# Walking a nanobody across a VOC family protein

The target is a VOC family protein from a Chloroflexota bacterium.

Target sequence: MVLQLAKAGMDVAIVVTDAERMVGFYRDTLGLTFQRSRQTGPGGTMHLLECGDSLLKLLDPPEPPPHRHARGGTRAQTGLRYLTIHVHNIDELVARCEAAGCHFPVPLRDSTGEGRYCQIEDPEGNVVQLQQLD

Starting nanobody, numbered sequentially along the chain: EVQLVESGGGVVQPGGSLRLSCAASGSISNIIMAAWYRQAPGKQRELVALIFGSGTIDSADSVKGRFTISRVNAKDTVYLQMNSLRPEDTALYYCYMMVRRGSGYDKYWGQGTLVTVSS

Folding the sequences together gives this model.
């Protein structure tokens, strides 16, 4: 026995420069439940959105970091490049993202064994994969 | 080939009401989303309201409480009820439908119906 989970989820943090726009995207376009905002130790603000048992944390630091991530997902640089959200309503999410003007680095595909998936960019260029197995 | 046909546009005084309708000329199945867009002269086309296959609706902040999108499931007809009309609502109104087809989507646009709000 190696890993004993206290919850069935993994929390992820994204450092943001435009918290209002980023919260709006995840809350209003993707439909994640906004939980709350809290102050961080250095004087920044963290916005918490629920994705099932996982939290998406949008960290608005008191000063912007000196470097920004490279856009372009897996072809741009190493490191964490995208998140996958497994859903039951991918068609409605694709339609909502299109209505919101989102960029789709990977349009909706149907792949044997992986179901249907697409990739979208949030307002700051982070990639989110939406995927539906059923 | 499927065509979307809008109707119900016209000239109306401020504070008045109009009901737009959009009907498909052929059979459409697997509608994911239907919407109304509008375009005023010199401006970009903007989303007004949308309805998903689930029945969930949303609308632009500028029309919330005044415009209501609805759909008759049996007829593939989509409506936009426009109340408390204002001069800034003057535009060409387009119907849009997004339909699942295989691994992708077909997207249909109507030719538009003109709404003019003036005294």
């Amino acid at each position: 026995m190696v890993l004993q989970l206290a919850k069935a989820g993994m929390d992820v943090a994204i450092v943001v420069t435009d918290a209002e726009r980023m919260v709006g995207f995840y809350r209003d376009t993707l439909g994640l439940t906004f939980q709350r905002s809290r102050q961080t130790g250095p004087g920044g603000t963290m916005h918490l959105l629920e994705c099932g048992d996982s939290l998406l944390k949008l960290l608005d630091p008191p000063e912007p970091p000196p470097h920004r991530h490279a856009r372009g997902g897996t072809r741009a640089q190493t490191g964490l490049r995208y998140l996958t959200i497994h859903v039951h309503n991918i068609d409605e999410l694709v339609a909502r993202c299109e209505a919101a003007g989102c960029h789709f680095p990977v349009p909706l595909r149907d792949s044997t064994g992986e179901g249907r998936y697409c990739q979208i960019e949030d307002p700051e260029g982070n990639v989110v994969q939406l995927q539906q197995l059923d | 080939e499927v065509q979307l046909v809008e109707s119900g546009g016209g000239v109306v005084q401020p504070g008045g009401s109009l009901r737009l309708s959009c009907a498909a000329s052929g059979s459409i199945s697997n509608i994911i989303m239907a919407a109304w867009y509008r375009q005023a002269p010199g401006k970009q086309r903007e989303l007004v309201a949308l309805i998903f296959g689930s029945g969930t609706i949303d609308s632009a902040d500028s029309v919330k409480g005044r415009f209501t999108i609805s759909r008759v499931n049996a007829k593939d007809t989509v409506y936009l009820q426009m109340n408390s009309l204002r001069p800034e609502d003057t535009a060409l109104y387009y119907c849009y439908m997004m339909v699942r087809r295989g691994s992708g989507y077909d997207k249909y646009w109507g030719q538009g119906t003109l709404v003019t709000v003036s005294s």

Every structure and every binding outcome below is computed from models, not measured, so read each one as a prediction.

## Round 1: F52I/D58Y

Swapping in F52I/D58Y is predicted to leave the nanobody a weaker binder than the working design, the best so far, which for now is the starting design. Both mutations sit in CDR2. F52 lies against the target's E92, A95 and R96, and I52 still reaches all three; position 58 has no steady contact before or after. The visible losses are in CDR3, where M98 leaves the target's A95 and Y105 no longer packs against D91. The contacts don't show which mutation causes this. The starting design stays.

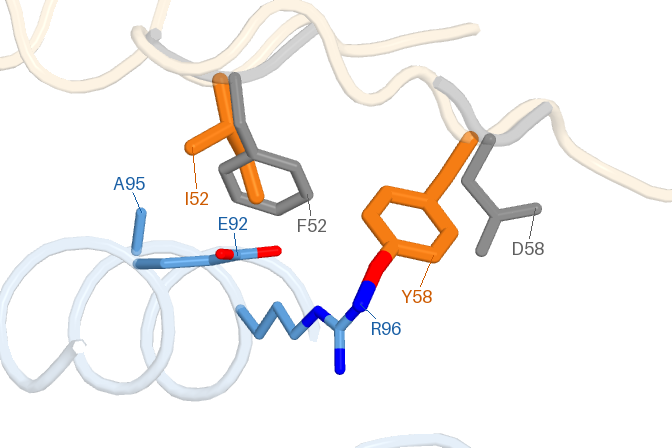
F52I and D58Y, with old side chains gray, new ones orange, and the target's E92, A95 and R96 blue. The close-ups each come from a single predicted structure, whose polar contacts are dashed; the description keeps to bonds found in a majority of the models.

## Round 2: I32A/K107Y

Checked in silico, I32A/K107Y looks like a large binder downgrade. In the working design, I32 in CDR1 rests on the target's D91, while K107 in CDR3 forms a salt bridge with the target's E98. With both changed, the model finds no reliable placement, so there are no new contacts to read. A likely factor is charge: tyrosine cannot replace lysine's salt bridge. The smaller A32 may also contribute. Neither mutation is carried forward.

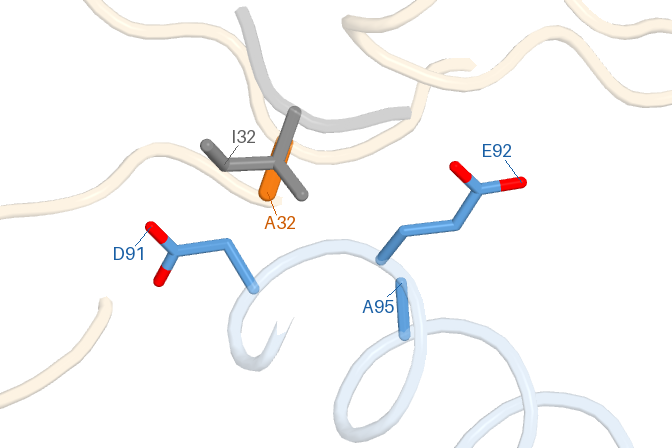
I32A beside the target's D91, E92 and A95.

## Round 3: G53Y/R100Y

The predicted effect of G53Y/R100Y on binding, judged against the working design, is a large reduction. G53 in CDR2 has no steady contact with the target. R100 in CDR3 has several: it pairs with the target's D91 and lies along R116, despite the like charge there. The modelled variant has no dependable pose. Tyrosine is uncharged, so losing the salt bridge to D91 is a plausible reason, though G53Y also adds bulk and the two are not separated. The working design is unchanged.

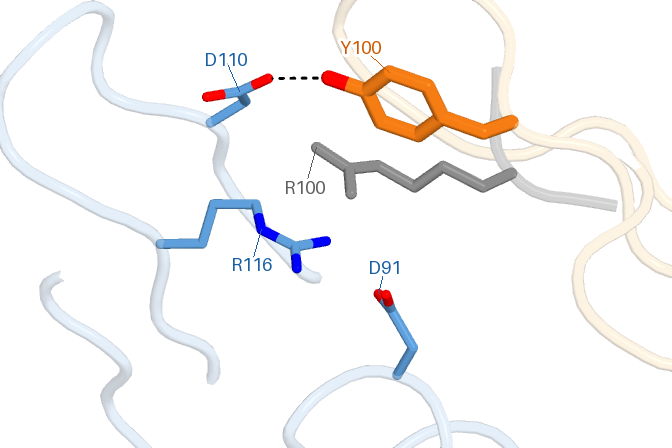
R100Y beside the target's D91, D110 and R116.

## Round 4: M33F/M98R/G104T

Record for M33F/M98R/G104T: a large predicted loss of affinity. M33 in CDR1 touches the target's A95, and M98 in CDR3 covers A95 and E98; G104, also in CDR3, makes no steady contact. An arginine at 98 might be expected to suit the acidic E98, yet the model cannot settle on a binding position. The contacts don't explain why, and three simultaneous mutations leave the blame unassigned. All three are dropped.

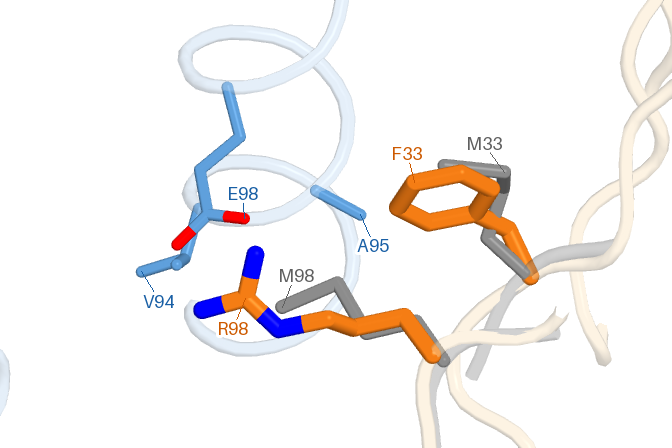
M33F and M98R, laid onto the earlier design's pose, beside the target's V94, A95 and E98.

## Round 5: F52W/Y96V

Swapping in F52W/Y96V is expected to leave a much weaker binder of the target. F52 is the CDR2 ring lying on the target's E92, A95 and R96, and Y96, at the start of CDR3, only grazes E98. The variant's placement is too uncertain to compare contacts. Tryptophan's extra size may be hard to fit at 52, but Y96V changes at the same time, so this is only a possibility. The working design keeps F52 and Y96.

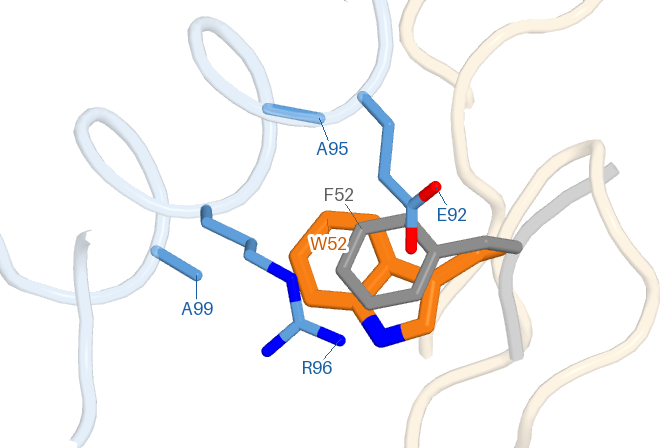
F52W beside the target's E92, A95, R96 and A99.

## Round 6: Y105W/K107R

Checked in silico, Y105W/K107R looks like a binder downgrade, though not a drastic one. Y105 in CDR3 hydrogen-bonds to the target's D91 and packs on D91, V94 and L108. W105 gives up D91 and spreads over V94, F104, P107 and L108 instead. R107 keeps the salt bridge to the target's E98, and Y96 gains a hydrogen bond to that same residue. The larger tryptophan's shift away from D91 may outweigh these gains. Neither mutation is kept.

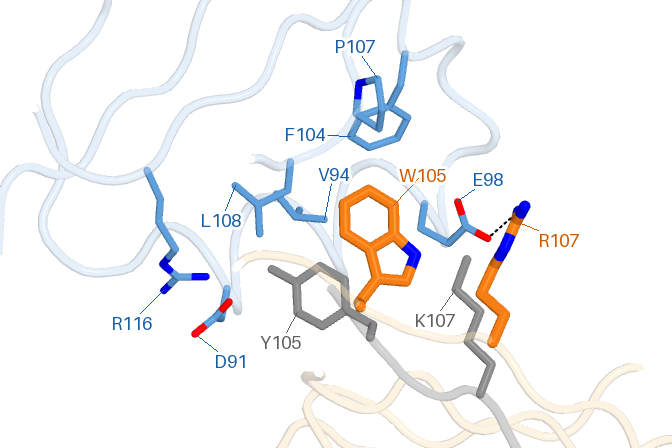
Y105W and K107R beside the target's D91, V94, E98, F104, P107, L108 and R116.

## Round 7: F52Q/R100N

The predicted effect of F52Q/R100N, judged against the working design, is a large reduction. Both mutations hit residues with real work to do: F52 on the target's E92, A95 and R96, and R100 in its salt bridge with D91. The model offers no trustworthy pose for the pair. Asparagine carries no charge to pair with D91, and glutamine swaps a greasy ring for a polar chain; either could contribute. The working design stands.

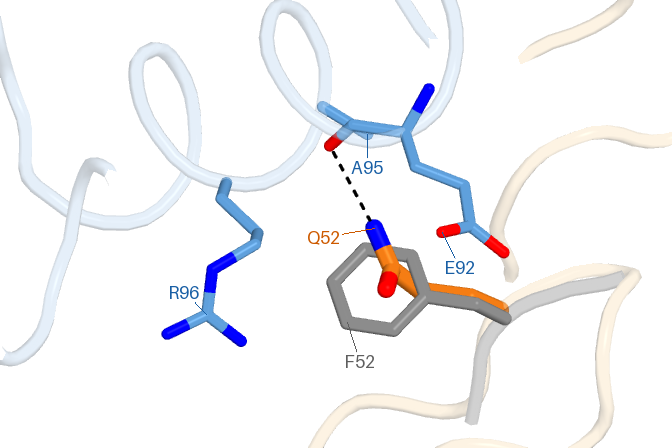
F52Q beside the target's E92, A95 and R96.

## Round 8: F52W/R100E

Record for F52W/R100E: a large predicted loss of affinity. Tryptophan returns at 52, this time with a charge reversal at 100. In the working design R100 attracts the target's D91; a glutamate there would face an acid with an acid. That repulsion is a reasonable explanation for the lack of a settled pose, even though the target's R116 is also nearby, but F52W may share the cost. Both mutations are left behind.

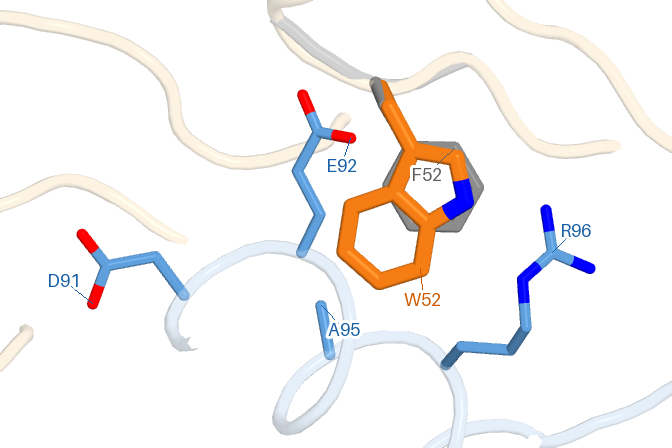
F52W, laid onto the earlier design's pose, beside the target's D91, E92, A95 and R96.

## Round 9: I32K/Y105F/K107T

Swapping in I32K/Y105F/K107T is predicted to leave a much weaker binder. I32 rests on the target's D91, Y105 bonds to D91 and packs on V94 and L108, and K107 pairs with E98. A lysine at 32 could in principle attract D91, but the modelled complex does not hold a clear arrangement. Threonine's lack of charge at 107 removes the salt bridge to E98, one likely reason among three entangled changes. Nothing is carried forward.

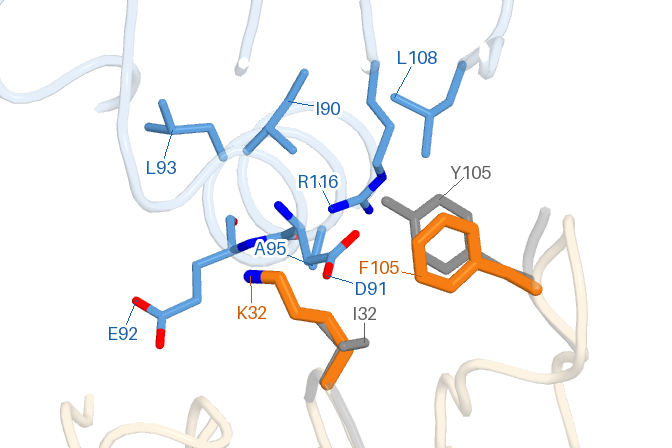
I32K and Y105F, laid onto the earlier design's pose, beside the target's I90, D91, E92, L93, A95, L108 and R116.

## Round 10: F52Y/T56E/R100E

Checked in silico, F52Y/T56E/R100E looks like a severe binder downgrade. F52Y adds a hydroxyl to the ring over the target's E92, A95 and R96. T56, also in CDR2, just brushes R96, which a glutamate might be expected to like. R100E again puts a negative charge where the working design pairs with D91, and that may dominate, but with no firm pose the three effects cannot be separated. The working design is still the starting one.

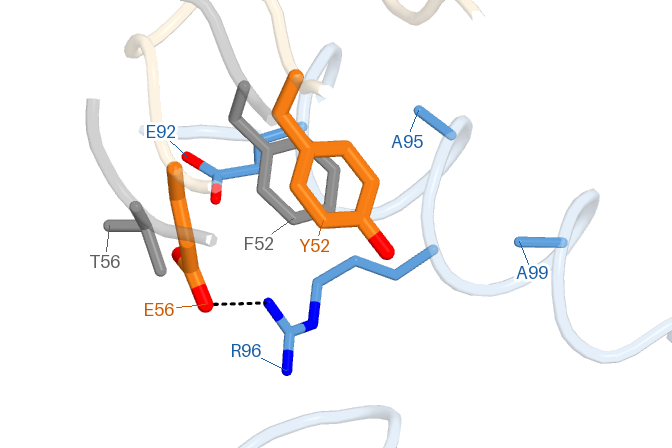
F52Y and T56E beside the target's E92, A95, R96 and A99.

## Round 11: L50I/Y105L

The predicted effect of L50I/Y105L, judged against the working design, is a large improvement. Residue 50 in CDR2 only skims the target's A99, as leucine or isoleucine. L105 gives up tyrosine's hydrogen bond to D91 yet still packs on D91, V94 and L108. Around it, Y96 gains a hydrogen bond to the target's E98, and S103 gains one to D110 plus a backbone hydrogen bond to R116. A compact, greasy side chain may let CDR3 settle better here. Both mutations enter the working design.

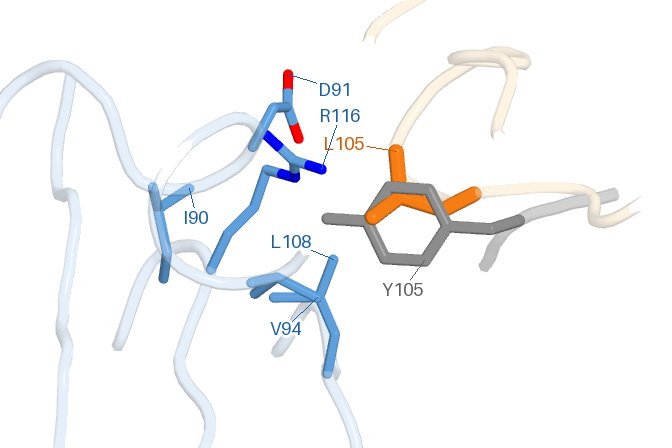
Y105L beside the target's I90, D91, V94, L108 and R116.

## Round 12: R100A/L105Y

Record for R100A/L105Y: a large predicted loss of affinity. This time there is a pose to inspect. Y105 recovers its hydrogen bond to the target's D91 and keeps its packing, but A100 merely grazes D91, with the salt bridge and the contact with R116 gone. S103 also loses its hydrogen bonds to D110 and R116. Alanine's missing charge is a likely part of the cost, alongside the return of tyrosine. The working design keeps R100 and L105.

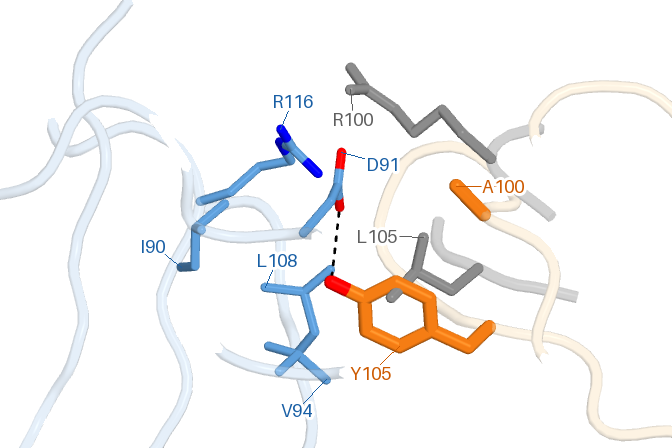
R100A and L105Y beside the target's I90, D91, V94, L108 and R116.

## Round 13: M98L/S103Y

Swapping in M98L/S103Y is expected to leave a much weaker binder of the target. L98 holds the same neighbors as M98, the target's A95 and E98. Y103 still lies against D110 but loses both the hydrogen bond to it and the backbone hydrogen bond to R116, while L105 slips off D91. Tyrosine's bulk at 103 may disturb this stretch of CDR3, though M98L is not cleared by a test of its own. Neither is kept.

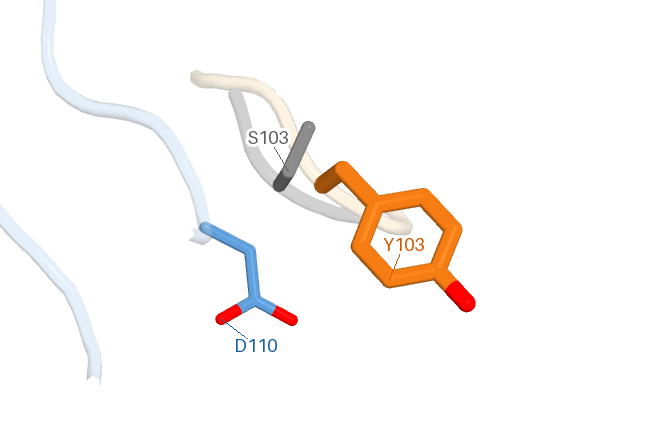
S103Y, with the old binder laid onto the new pose, beside the target's D110.

## Round 14: I50L/T56S

Checked in silico, I50L/T56S looks like a wash. Both are conservative CDR2 swaps at the edge of the interface: L50 grazes the target's A99 just as I50 does, and S56 brushes R96 much like T56. S54 loses its hydrogen bond to E92, with no clear predicted penalty. Similar size and polarity plausibly explain the small effect. The working design keeps I50 and T56.

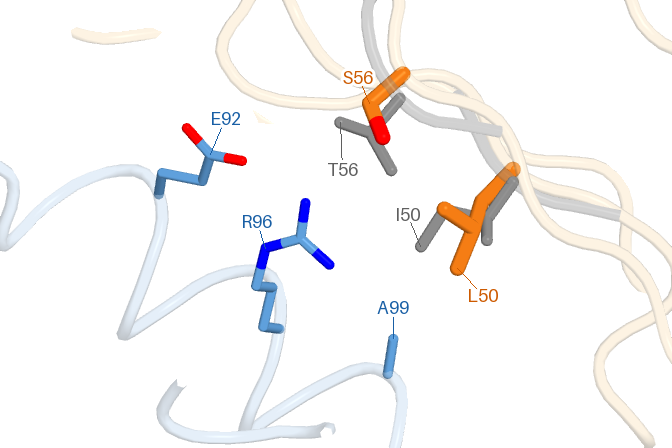
I50L and T56S beside the target's E92, R96 and A99.

## Round 15: F52I/S54D/K107R

The predicted effect of F52I/S54D/K107R, judged against the working design, is an improvement. I52 keeps the target's E92 and R96 but loses A95. D54 trades serine's hydrogen bond to E92 for a salt bridge with R96, and T56 now packs on R96 too. R107 preserves the salt bridge to E98. The new opposite-charge pair at 54 is the most visible gain, but the three mutations are not tested apart. All three join the working design.

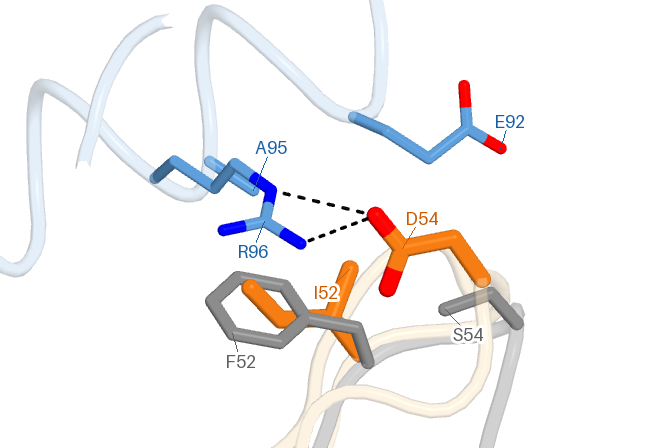
F52I and S54D beside the target's E92, A95 and R96.

## Round 16: G53S/S103R

Record for G53S/S103R: no predicted change in affinity. S53 in CDR2 gains a hydrogen bond to the target's E92. R103 forms a salt bridge with D110, packs on R116 and keeps the backbone hydrogen bond there, but R100 loses its own contact with R116. The new contacts may simply be offset by that loss. The working design retains G53 and S103.

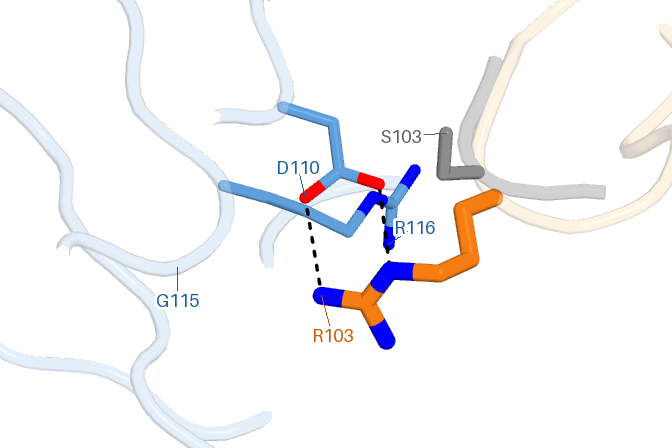
S103R beside the target's D110, G115 and R116.

## Round 17: G53S/R101S

Swapping in G53S/R101S is predicted to leave an equally good binder. S53 again hydrogen-bonds to the target's E92, while position 101 in CDR3 has no steady contact as arginine or serine. The extra hydrogen bond brings no visible benefit in the prediction, and the contacts don't say why. Neither mutation is adopted.

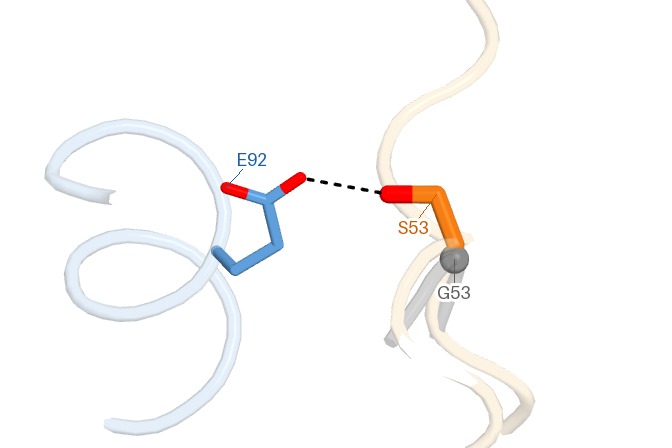
G53S beside the target's E92.

## Round 18: I50A/G53N

Checked in silico, I50A/G53N looks like a binder upgrade. N53 both hydrogen-bonds to and packs on the target's E92, a fuller contact than serine's. A50 still only skims A99, but the framework residue L47 now packs there, and R100 gains packing on D91. Asparagine's larger polar side chain may help, as may the room left by alanine; the two are not separated. Both are carried forward.

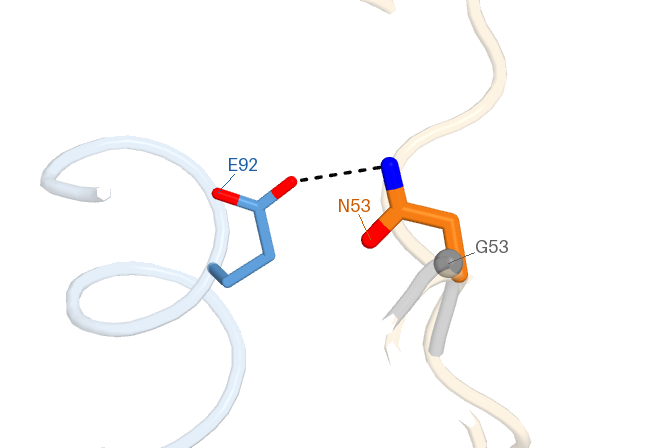
G53N beside the target's E92.

## The final design

The last working design is the overall best, predicted to bind far more strongly than the start. It carries L50A/F52I/G53N/S54D/Y105L/K107R.

Final nanobody sequence: EVQLVESGGGVVQPGGSLRLSCAASGSISNIIMAAWYRQAPGKQRELVAAIINDGTIDSADSVKGRFTISRVNAKDTVYLQMNSLRPEDTALYYCYMMVRRGSGLDRYWGQGTLVTVSS

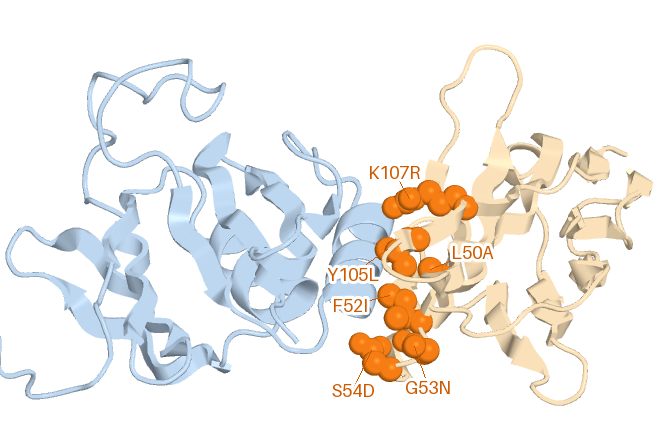
The whole final complex, target pale blue and binder pale orange, with side chains that differ from the start as orange spheres.

## What this target wants from a binder

The predictions favor a CDR3 that matches the target's charges. Position 100 wants arginine, paired with D91: tyrosine, asparagine, glutamate and alanine all appear in heavily losing rounds, though never alone. Position 107 wants a basic residue for E98. Lysine and arginine both make that salt bridge, while tyrosine and threonine feature only in large losses.

Between them, position 105 favors leucine against D91, V94 and L108. Its gain came with L50I, but the neutral I50L/T56S round hints that position 50 contributed little. Position 103 suits a small serine bonded to D110 and R116; arginine is tolerated, while tyrosine appears in a large loss.

In CDR2, position 52 favors a hydrophobic side chain. Phenylalanine and isoleucine both serve, with isoleucine's record mixed, while tryptophan, glutamine and tyrosine appear only in large losses. Asparagine at 53 and aspartate at 54 add polar contacts to E92 and R96, and a small residue at 50 is acceptable.

I32, M33 and M98 are best left as they are, since every round that changes them loses heavily, always with other mutations present. Above all, the predictions advise against an acid at 100, facing D91, and against losing the positive charge at 107.